Shaping a minibinder against a GntR-type protein

The starting design is a 78-residue minibinder that lays a strand and a helix against its target, an HTH gntR-type domain-containing protein from an unclassified Micromonospora. All structures here are predicted, and every shift in binding is a computational model's estimate, not a measurement.

Target sequence: MPTPHYGQPRYRTIADELRQRIEGGIIPPGSLLPAESALTAEFRASRGTIRQAIAALREAGLAATEHGRGTYAVAASLGDGSHVEVRRQQVPADGRLSLLFGLEEGAMLVEHEEVKRRGDYVESVVRTYRRST

Starting design: GSLRLVAGVRFRLAPDVVADAKLFRSDDGRSLPEKEIYYRDASEVPEPEEFVKEEGENAAEIIRLLKEIAREQYKELQ

Structure prediction before any mutation:
């Protein structure tokens, strides 16, 4: 009979640790997970094993991968038929945001967006902006 | 630095949609601006509200910008 350290696949052990960090708030929703190279170094595991761990997190609804941006921690389903979708991206300030924030046009901002949906229905959208540096 | 609420506006975008937009600034005068805009079922949304807390700010311009941004973002979600 396998034990947690020897009978469980390595990727599952790594996924469980990362899940605890996400659920415990060490990796908050909308923030990037460490890069695969950092995770291979931290856990002393192959890239394939790390990719399996990340895939397990995605299957559990705790992470999402976006082309060109990396893998993010996401909010779990709320269990009442609604869920929150999280996106973070850098955008240049347009004219209205520049005036509102007292910035030069084109200043880089980090946009954090949370969309709460119930089925096809958008219940709420929250967007926040911070300076990149 | 801590953030302080500078201004807010809550207004109806559509019969069942309300926007609630806020502007924050940091205490050190080098703003780290944040703006929050969201939509809700109107049956659960507080009454409309507008305010600007800081003296010397152009209140009409801030409120106008917050409303314009909220309307544009709502159109993007349609």
């Amino acid at each position: 009979m396998p034990t947690p350290h020897y009978g469980q696949p390595r990727y599952r052990t790594i996924a469980d640790e990362l899940r605890q960090r996400i659920e415990g708030g060490i990796i908050p929703p909308g923030s990037l997970l460490p890069a695969e190279s950092a995770l291979t170094a931290e856990f002393r595991a192959s890239r394939g094993t790390i990719r399996q761990a990340i895939a397990a997190l995605r299957e559990a609804g705790l992470a999402a991968t976006e082309h060109g941006r990396g893998t993010y921690a996401v909010a779990a389903s709320l269990g009442d038929g609604s869920h929150v979708e999280v996106r973070r991206q850098q955008v240049p300030a347009d004219g209205r945001l520049s005036l509102l924030f007292g910035l030069e046009e084109g200043a880089m901002l980090v946009e954090h967006e949370e969309v709460k949906r119930r089925g096809d229905y958008v219940e709420s959208v929250v967007r926040t902006y911070r300076r990149s540096t | 630095g801590s953030l302080r609420l500078v201004a807010g506006v809550r207004f109806r975008l559509a019969p069942d949609v309300v926007a609630d937009a806020k502007l924050f600034r940091s205490d050190d005068g080098r703003s780290l601006p944040e703006k929050e805009i969201y939509y809700r079922d109107a049956s659960e949304v507080p009454e409309p509200e507008e305010f600007v807390k800081e003296e010397g700010e152009n209140a009409a311009e801030i409120i106008r910008l917050l409303k314009e941004i909220a309307r544009e973002q709502y159109k993007e979600l349609q």

The binder's third strand runs along the target strand from Val125 to Arg131. Binder Leu65, Leu66 and Ile69, on the helix, rest against a target helix bearing Arg96, Leu99 and Leu100. This design is the current lead until a candidate outranks it. All changes are to the binder.

The first candidate changes glycine 1 to aspartate, lysine 35 to phenylalanine, glutamate 36 to tyrosine and glutamine 73 to asparagine. It ranks about level and is not kept. Phe35 retains the contact with target Phe101 but loses Leu100, while Asn73 hydrogen-bonds to target Arg127 instead of Tyr129. Gains and losses may simply cancel.

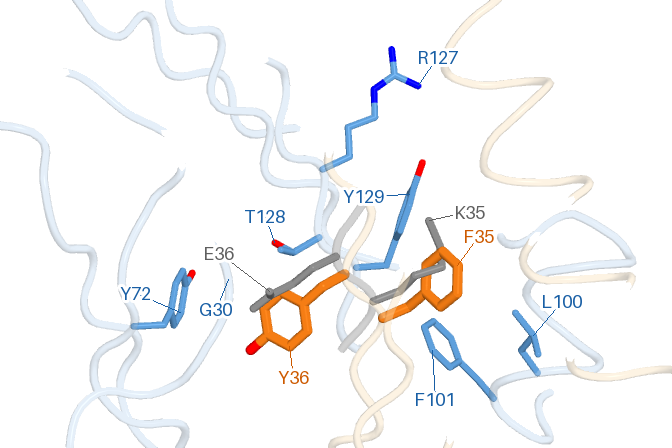
Lysine 35 to phenylalanine and glutamate 36 to tyrosine near target Phe101 and Thr128, with old side chains gray, new ones orange and target residues blue. Throughout, dashed lines are the polar contacts of just the one model drawn; a bond that most other predictions lack is treated as absent in the text.

Changing serine 2 to proline and glutamine 73 to arginine puts the next candidate far ahead in the prediction, and it becomes the current lead. Position 2 makes no steady contact either way. Arg73 gives up glutamine's hydrogen bond to target Tyr129, but forms a salt bridge with Glu113 and packs against Val125. That charge pair is the likeliest source of the gain, despite the nearby positive charges of target Arg87 and Arg127.

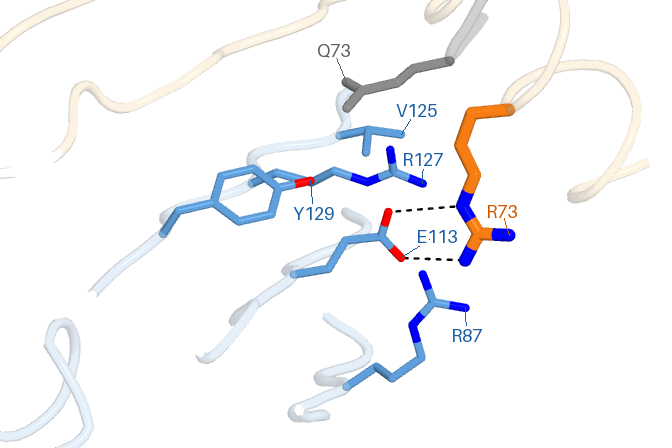
Glutamine 73 to arginine among target Arg87, Glu113, Val125 and Arg127.

With isoleucine 37 to methionine and isoleucine 69 to valine, the design ranks far worse, and no reliable placement emerges. Ile37 pairs its backbone with target Val125 in the current lead, while Ile69 only grazes the target. Methionine lacks the beta branching that favors strands, which may matter.

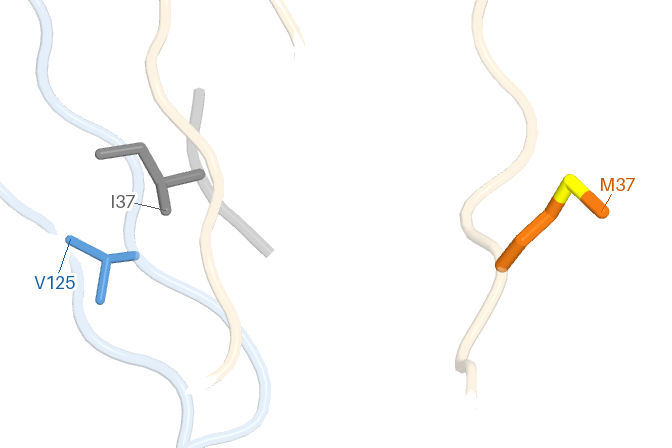
Isoleucine 37 to methionine beside target Val125, overlaid on the earlier pose.

Another candidate combines proline 33 to methionine, glutamate 34 to lysine, leucine 77 to arginine and glutamine 78 to valine. It comes out far behind, with its position uncertain. Leu77 had packed against target Val115 and Val122, and Lys34 adds positive charge near an arginine-rich strand. Either change could be costly.

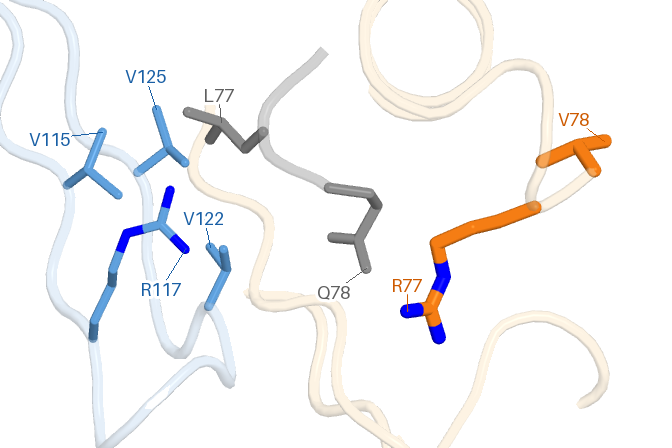
Leucine 77 to arginine and glutamine 78 to valine near target Val115 and Val122, overlaid on the earlier pose.

Arginine 25 to valine with isoleucine 37 to valine leaves the ranking essentially unmoved, so the current lead stays. Arg25 had only brushed target Leu100 and Phe101. Val37 no longer pairs with target Val125, but it remains beta-branched and may preserve the strand's shape.

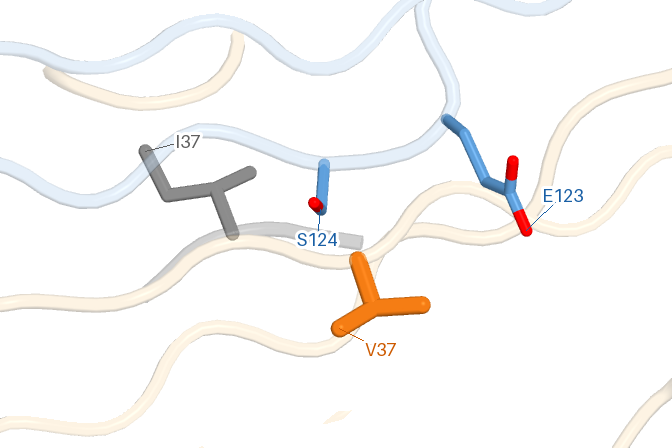
Isoleucine 37 to valine near target Glu123 and Ser124.

Changing leucine 23 to arginine and leucine 65 to asparagine gives a far worse rank. The binder adopts a different pose, losing Leu23's contact with target Phe101 and Leu65's with Arg96, Leu99 and Leu100. Polar replacements seem poorly suited to this greasy patch.

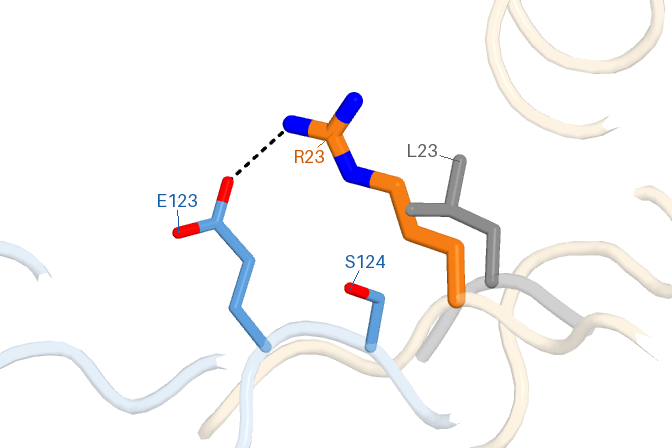
Leucine 23 to arginine near target Glu123 and Ser124.

Next come arginine 25 to alanine and isoleucine 37 to glutamine, which fall far behind in the prediction. The binder sits differently, and neither new residue holds a steady contact. Glutamine, like methionine, is not beta-branched, which strengthens the case for branching at 37 without proving it.

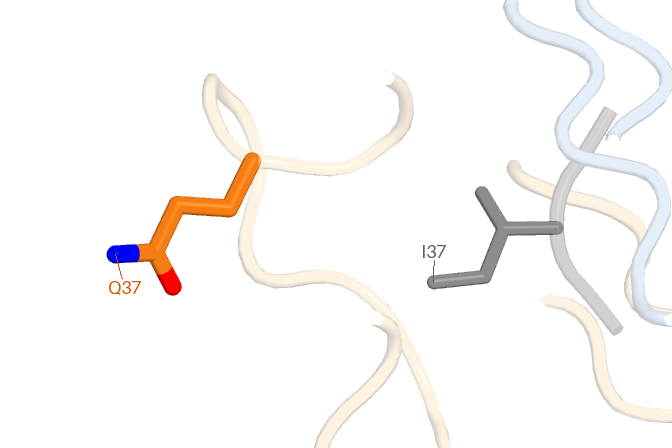
Isoleucine 37 to glutamine, with no target residue close enough to draw.

Proline 33 to lysine, glutamate 36 to lysine, glutamate 68 to asparagine and arginine 73 to alanine together rank far worse. The model cannot settle on a placement. The changes remove the side chains that formed salt bridges with target Arg96 and Glu113, and the new lysines may be repelled by the target's arginines.

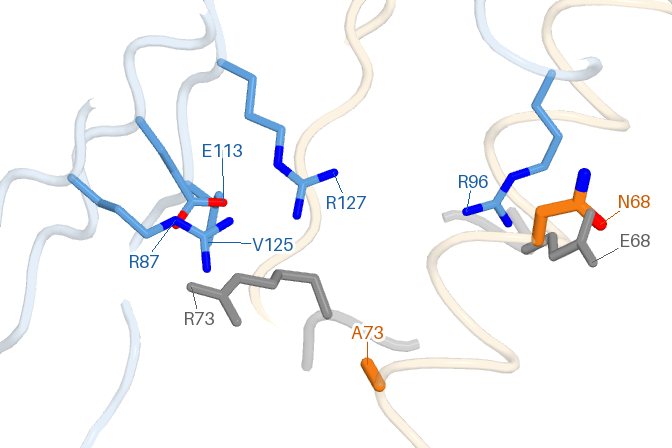
Arginine 73 to alanine and glutamate 68 to asparagine near target Glu113 and Arg96, overlaid on the earlier pose.

A candidate carrying glutamate 34 to proline, lysine 35 to phenylalanine, glutamate 36 to tyrosine and leucine 65 to glutamine comes out behind. Tyr36 adds a hydrogen bond to the backbone of target Gly30, but Pro34 only skims the target strand. Gln65 hydrogen-bonds to target Arg96 while letting go of Leu99 and Leu100, probably a poor exchange.

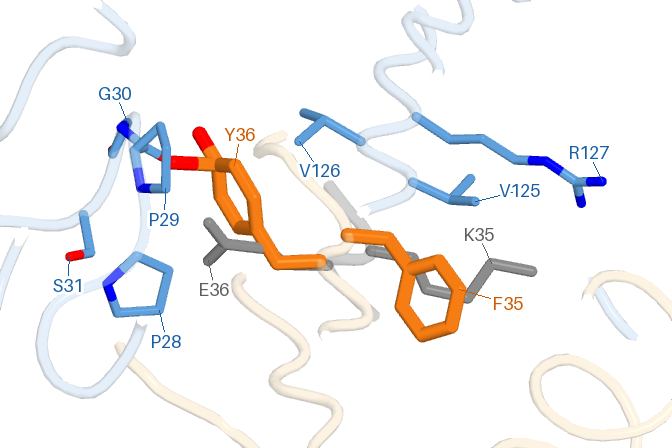
Glutamate 36 to tyrosine and lysine 35 to phenylalanine near target Gly30, Val126 and Arg127.

Leucine 23 to isoleucine, glutamate 34 to aspartate, glutamate 36 to alanine and tyrosine 38 to phenylalanine produce a far worse ranking. Ala36 loses the packing against target Val126, and Phe38 touches Val125 instead of Ser124. Binder Tyr39 also loses its backbone bond to target Glu123, suggesting that the end of the strand loosens.

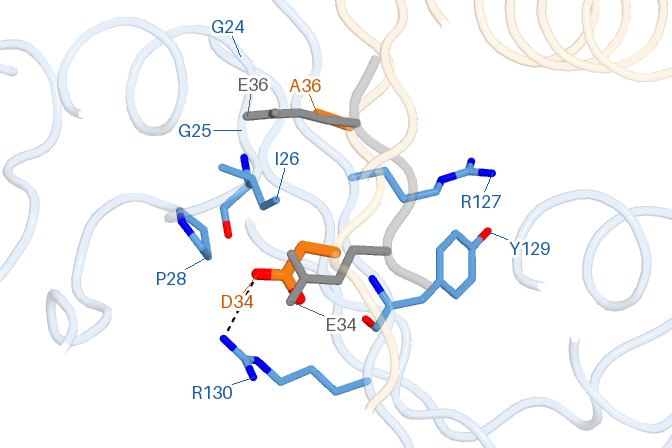
Glutamate 34 to aspartate and glutamate 36 to alanine near target Arg127, Tyr129 and Arg130.

With leucine 65 to lysine and isoleucine 69 to lysine, the candidate lands far behind and has no dependable pose. Positive charges would now face target Leu99, Leu100 and Arg96, plausibly combining repulsion with the cost of burying charge.

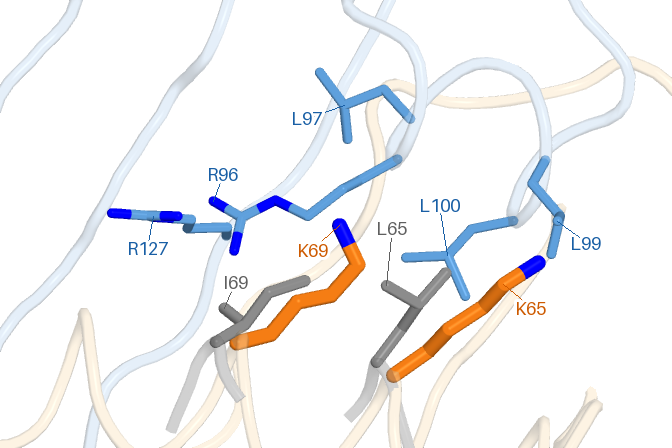
Leucine 65 and isoleucine 69, each changed to lysine, near target Arg96 and Leu100, overlaid on the earlier pose.

Lysine 35 to phenylalanine and leucine 65 to glutamine, now as a pair, rank worse. Phe35 keeps the backbone bond to target Arg127, removes a like-charge encounter with it and packs against Phe101. Gln65 again trades leucine packing for a hydrogen bond to target Arg96, making it the likelier cause.

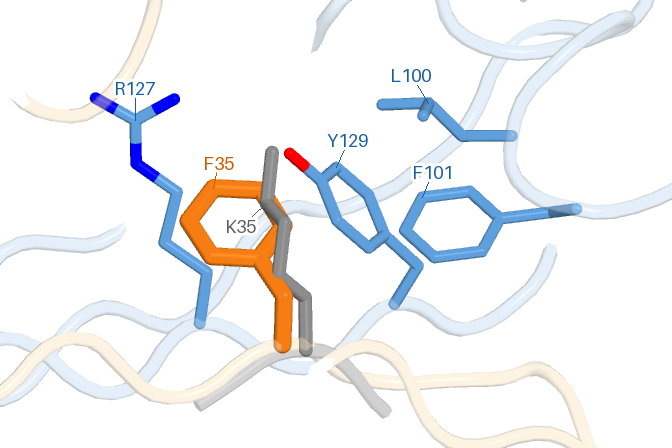
Lysine 35 to phenylalanine near target Phe101 and Arg127.

Pairing glutamate 34 to aspartate with leucine 77 to arginine leaves the design far behind, with no trustworthy placement. The original residues packed against target Thr128 and the Val115 and Val122 pair, respectively. Both changes have appeared in earlier poor candidates, so their effects cannot be separated.

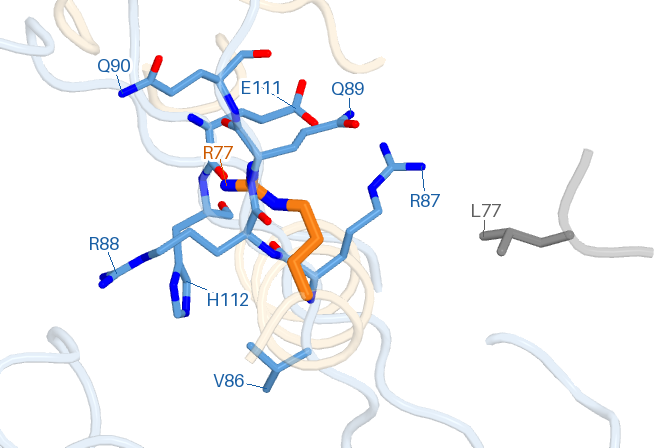
Leucine 77 to arginine near target Arg87 and Glu111, overlaid on the earlier pose.

The next candidate changes glycine 1 to glutamine, proline 33 to serine, glutamate 34 to leucine and tyrosine 38 to phenylalanine. It ranks better and becomes the current lead. The pose shifts: Ser33 leaves proline's contact with target Phe101 and hydrogen-bonds to Thr128 and the backbone of Arg127. Leu34 pairs its backbone with target Arg127, and Phe38 pairs with Glu123 while packing on Val122. Binder Arg30 extends the pairing to target Arg131, while Gln1 makes no steady contact. The realigned strand probably explains the gain, but no single change can claim it, and Phe38 has also appeared in a far worse candidate.

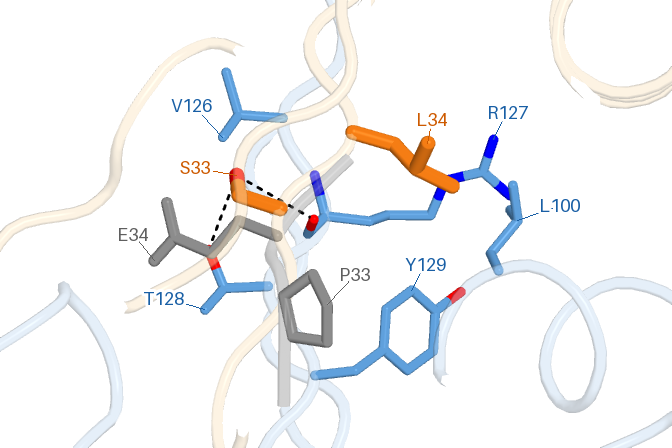
Glutamate 34 to leucine and proline 33 to serine beside target Arg127 and Thr128.

Glycine 29 to arginine, glutamate 61 to aspartate, glutamate 68 to aspartate and isoleucine 69 to serine come out behind this lead. Asp61 scarcely reaches target Leu99, and Asp68 loses the salt bridge to Arg96. Ser69 swaps packing on target Arg96 for a hydrogen bond to Arg127. The shorter side chains seem unable to span the gap between the helices.

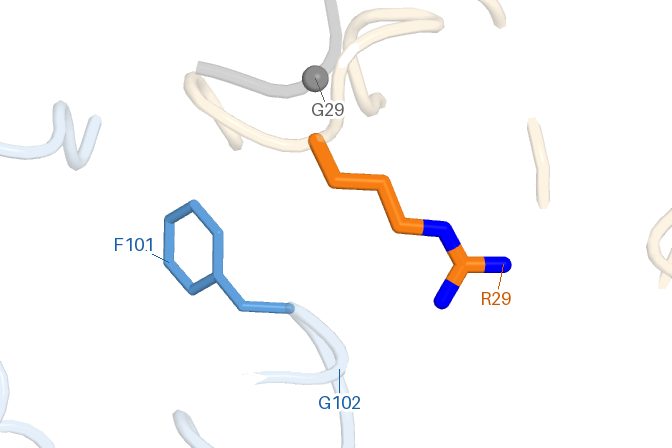
Glycine 29 to arginine near target Phe101 and Gly102.

Arginine 25 to asparagine, glutamate 36 to tyrosine, glutamate 68 to lysine and leucine 77 to arginine rank far worse. Arg25's hydrogen bond to the backbone of target Leu100 disappears, as do the salt bridges from Glu36 to target Arg127 and Glu68 to target Arg96. Arg77 still touches both target valines but loses the backbone bond to Arg117. Lost polar links plausibly account for much of the drop.

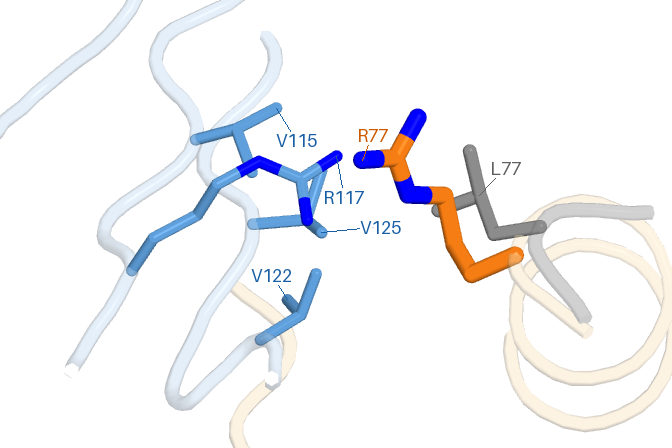
Leucine 77 to arginine among target Val115, Arg117 and Val122.

Changing leucine 32 to glutamate, leucine 34 to tyrosine, lysine 35 to alanine and phenylalanine 38 to isoleucine puts the design far behind. Glu32 loses leucine's packing on target Leu100 and Phe101. The pose shifts, and the backbone bonds to target Glu123, Tyr129 and Arg131 vanish, suggesting that the strand slips out of register.

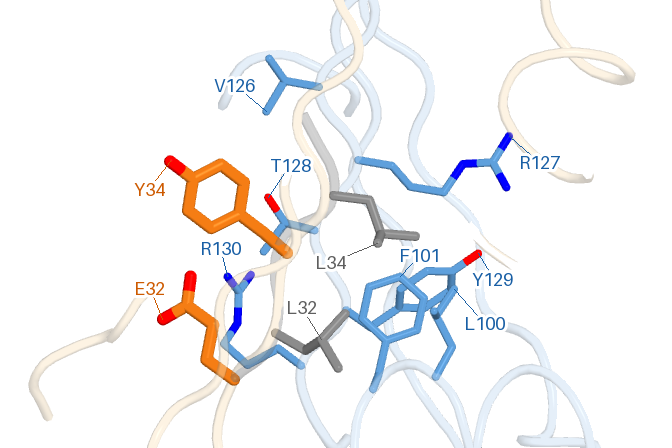
Leucine 34 to tyrosine and leucine 32 to glutamate near target Phe101, Thr128 and Tyr129.

The best design overall carries Gln1, Pro2, Ser33, Leu34, Phe38 and Arg73. It ranks far better than the start, and its interface is predicted with confidence.

Final design: QPLRLVAGVRFRLAPDVVADAKLFRSDDGRSLSLKEIFYRDASEVPEPEEFVKEEGENAAEIIRLLKEIARERYKELQ

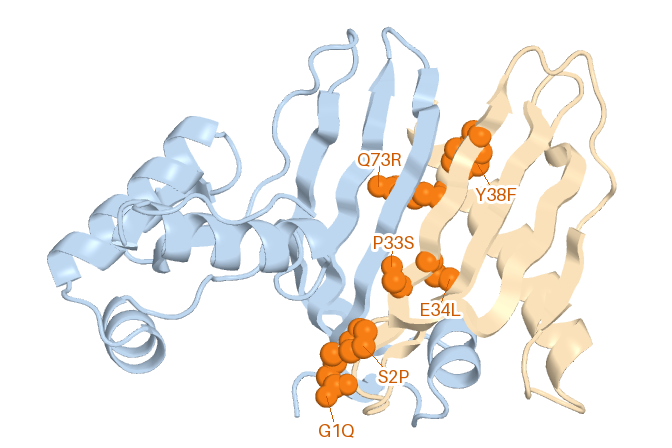
The final complex, with the target pale blue, the binder pale orange and side chains that differ from the start as orange spheres.

The predictions favor a binder strand paired along target Glu123 to Arg131, with a small hydrogen-bonding residue at 33, leucine at 34, a beta-branched residue at 37 and an aromatic ring at 38 against target Val122. They favor leucines at binder positions 32 and 65 over the target's Leu99, Leu100 and Phe101 patch, isoleucine at 69 against target Arg96, and leucine at 77 against target Val115 and Val122. The preferred charges complement the target: binder Arg73 meets Glu113, binder Glu36 meets Arg127, and binder Glu68 and Glu72 meet Arg96.

The changes to avoid are polar residues at those hydrophobic anchors, shortened or reversed salt-bridge partners, and added lysines facing the target's arginines. Since these changes were tested in groups, the overall pattern is better supported than any single preference.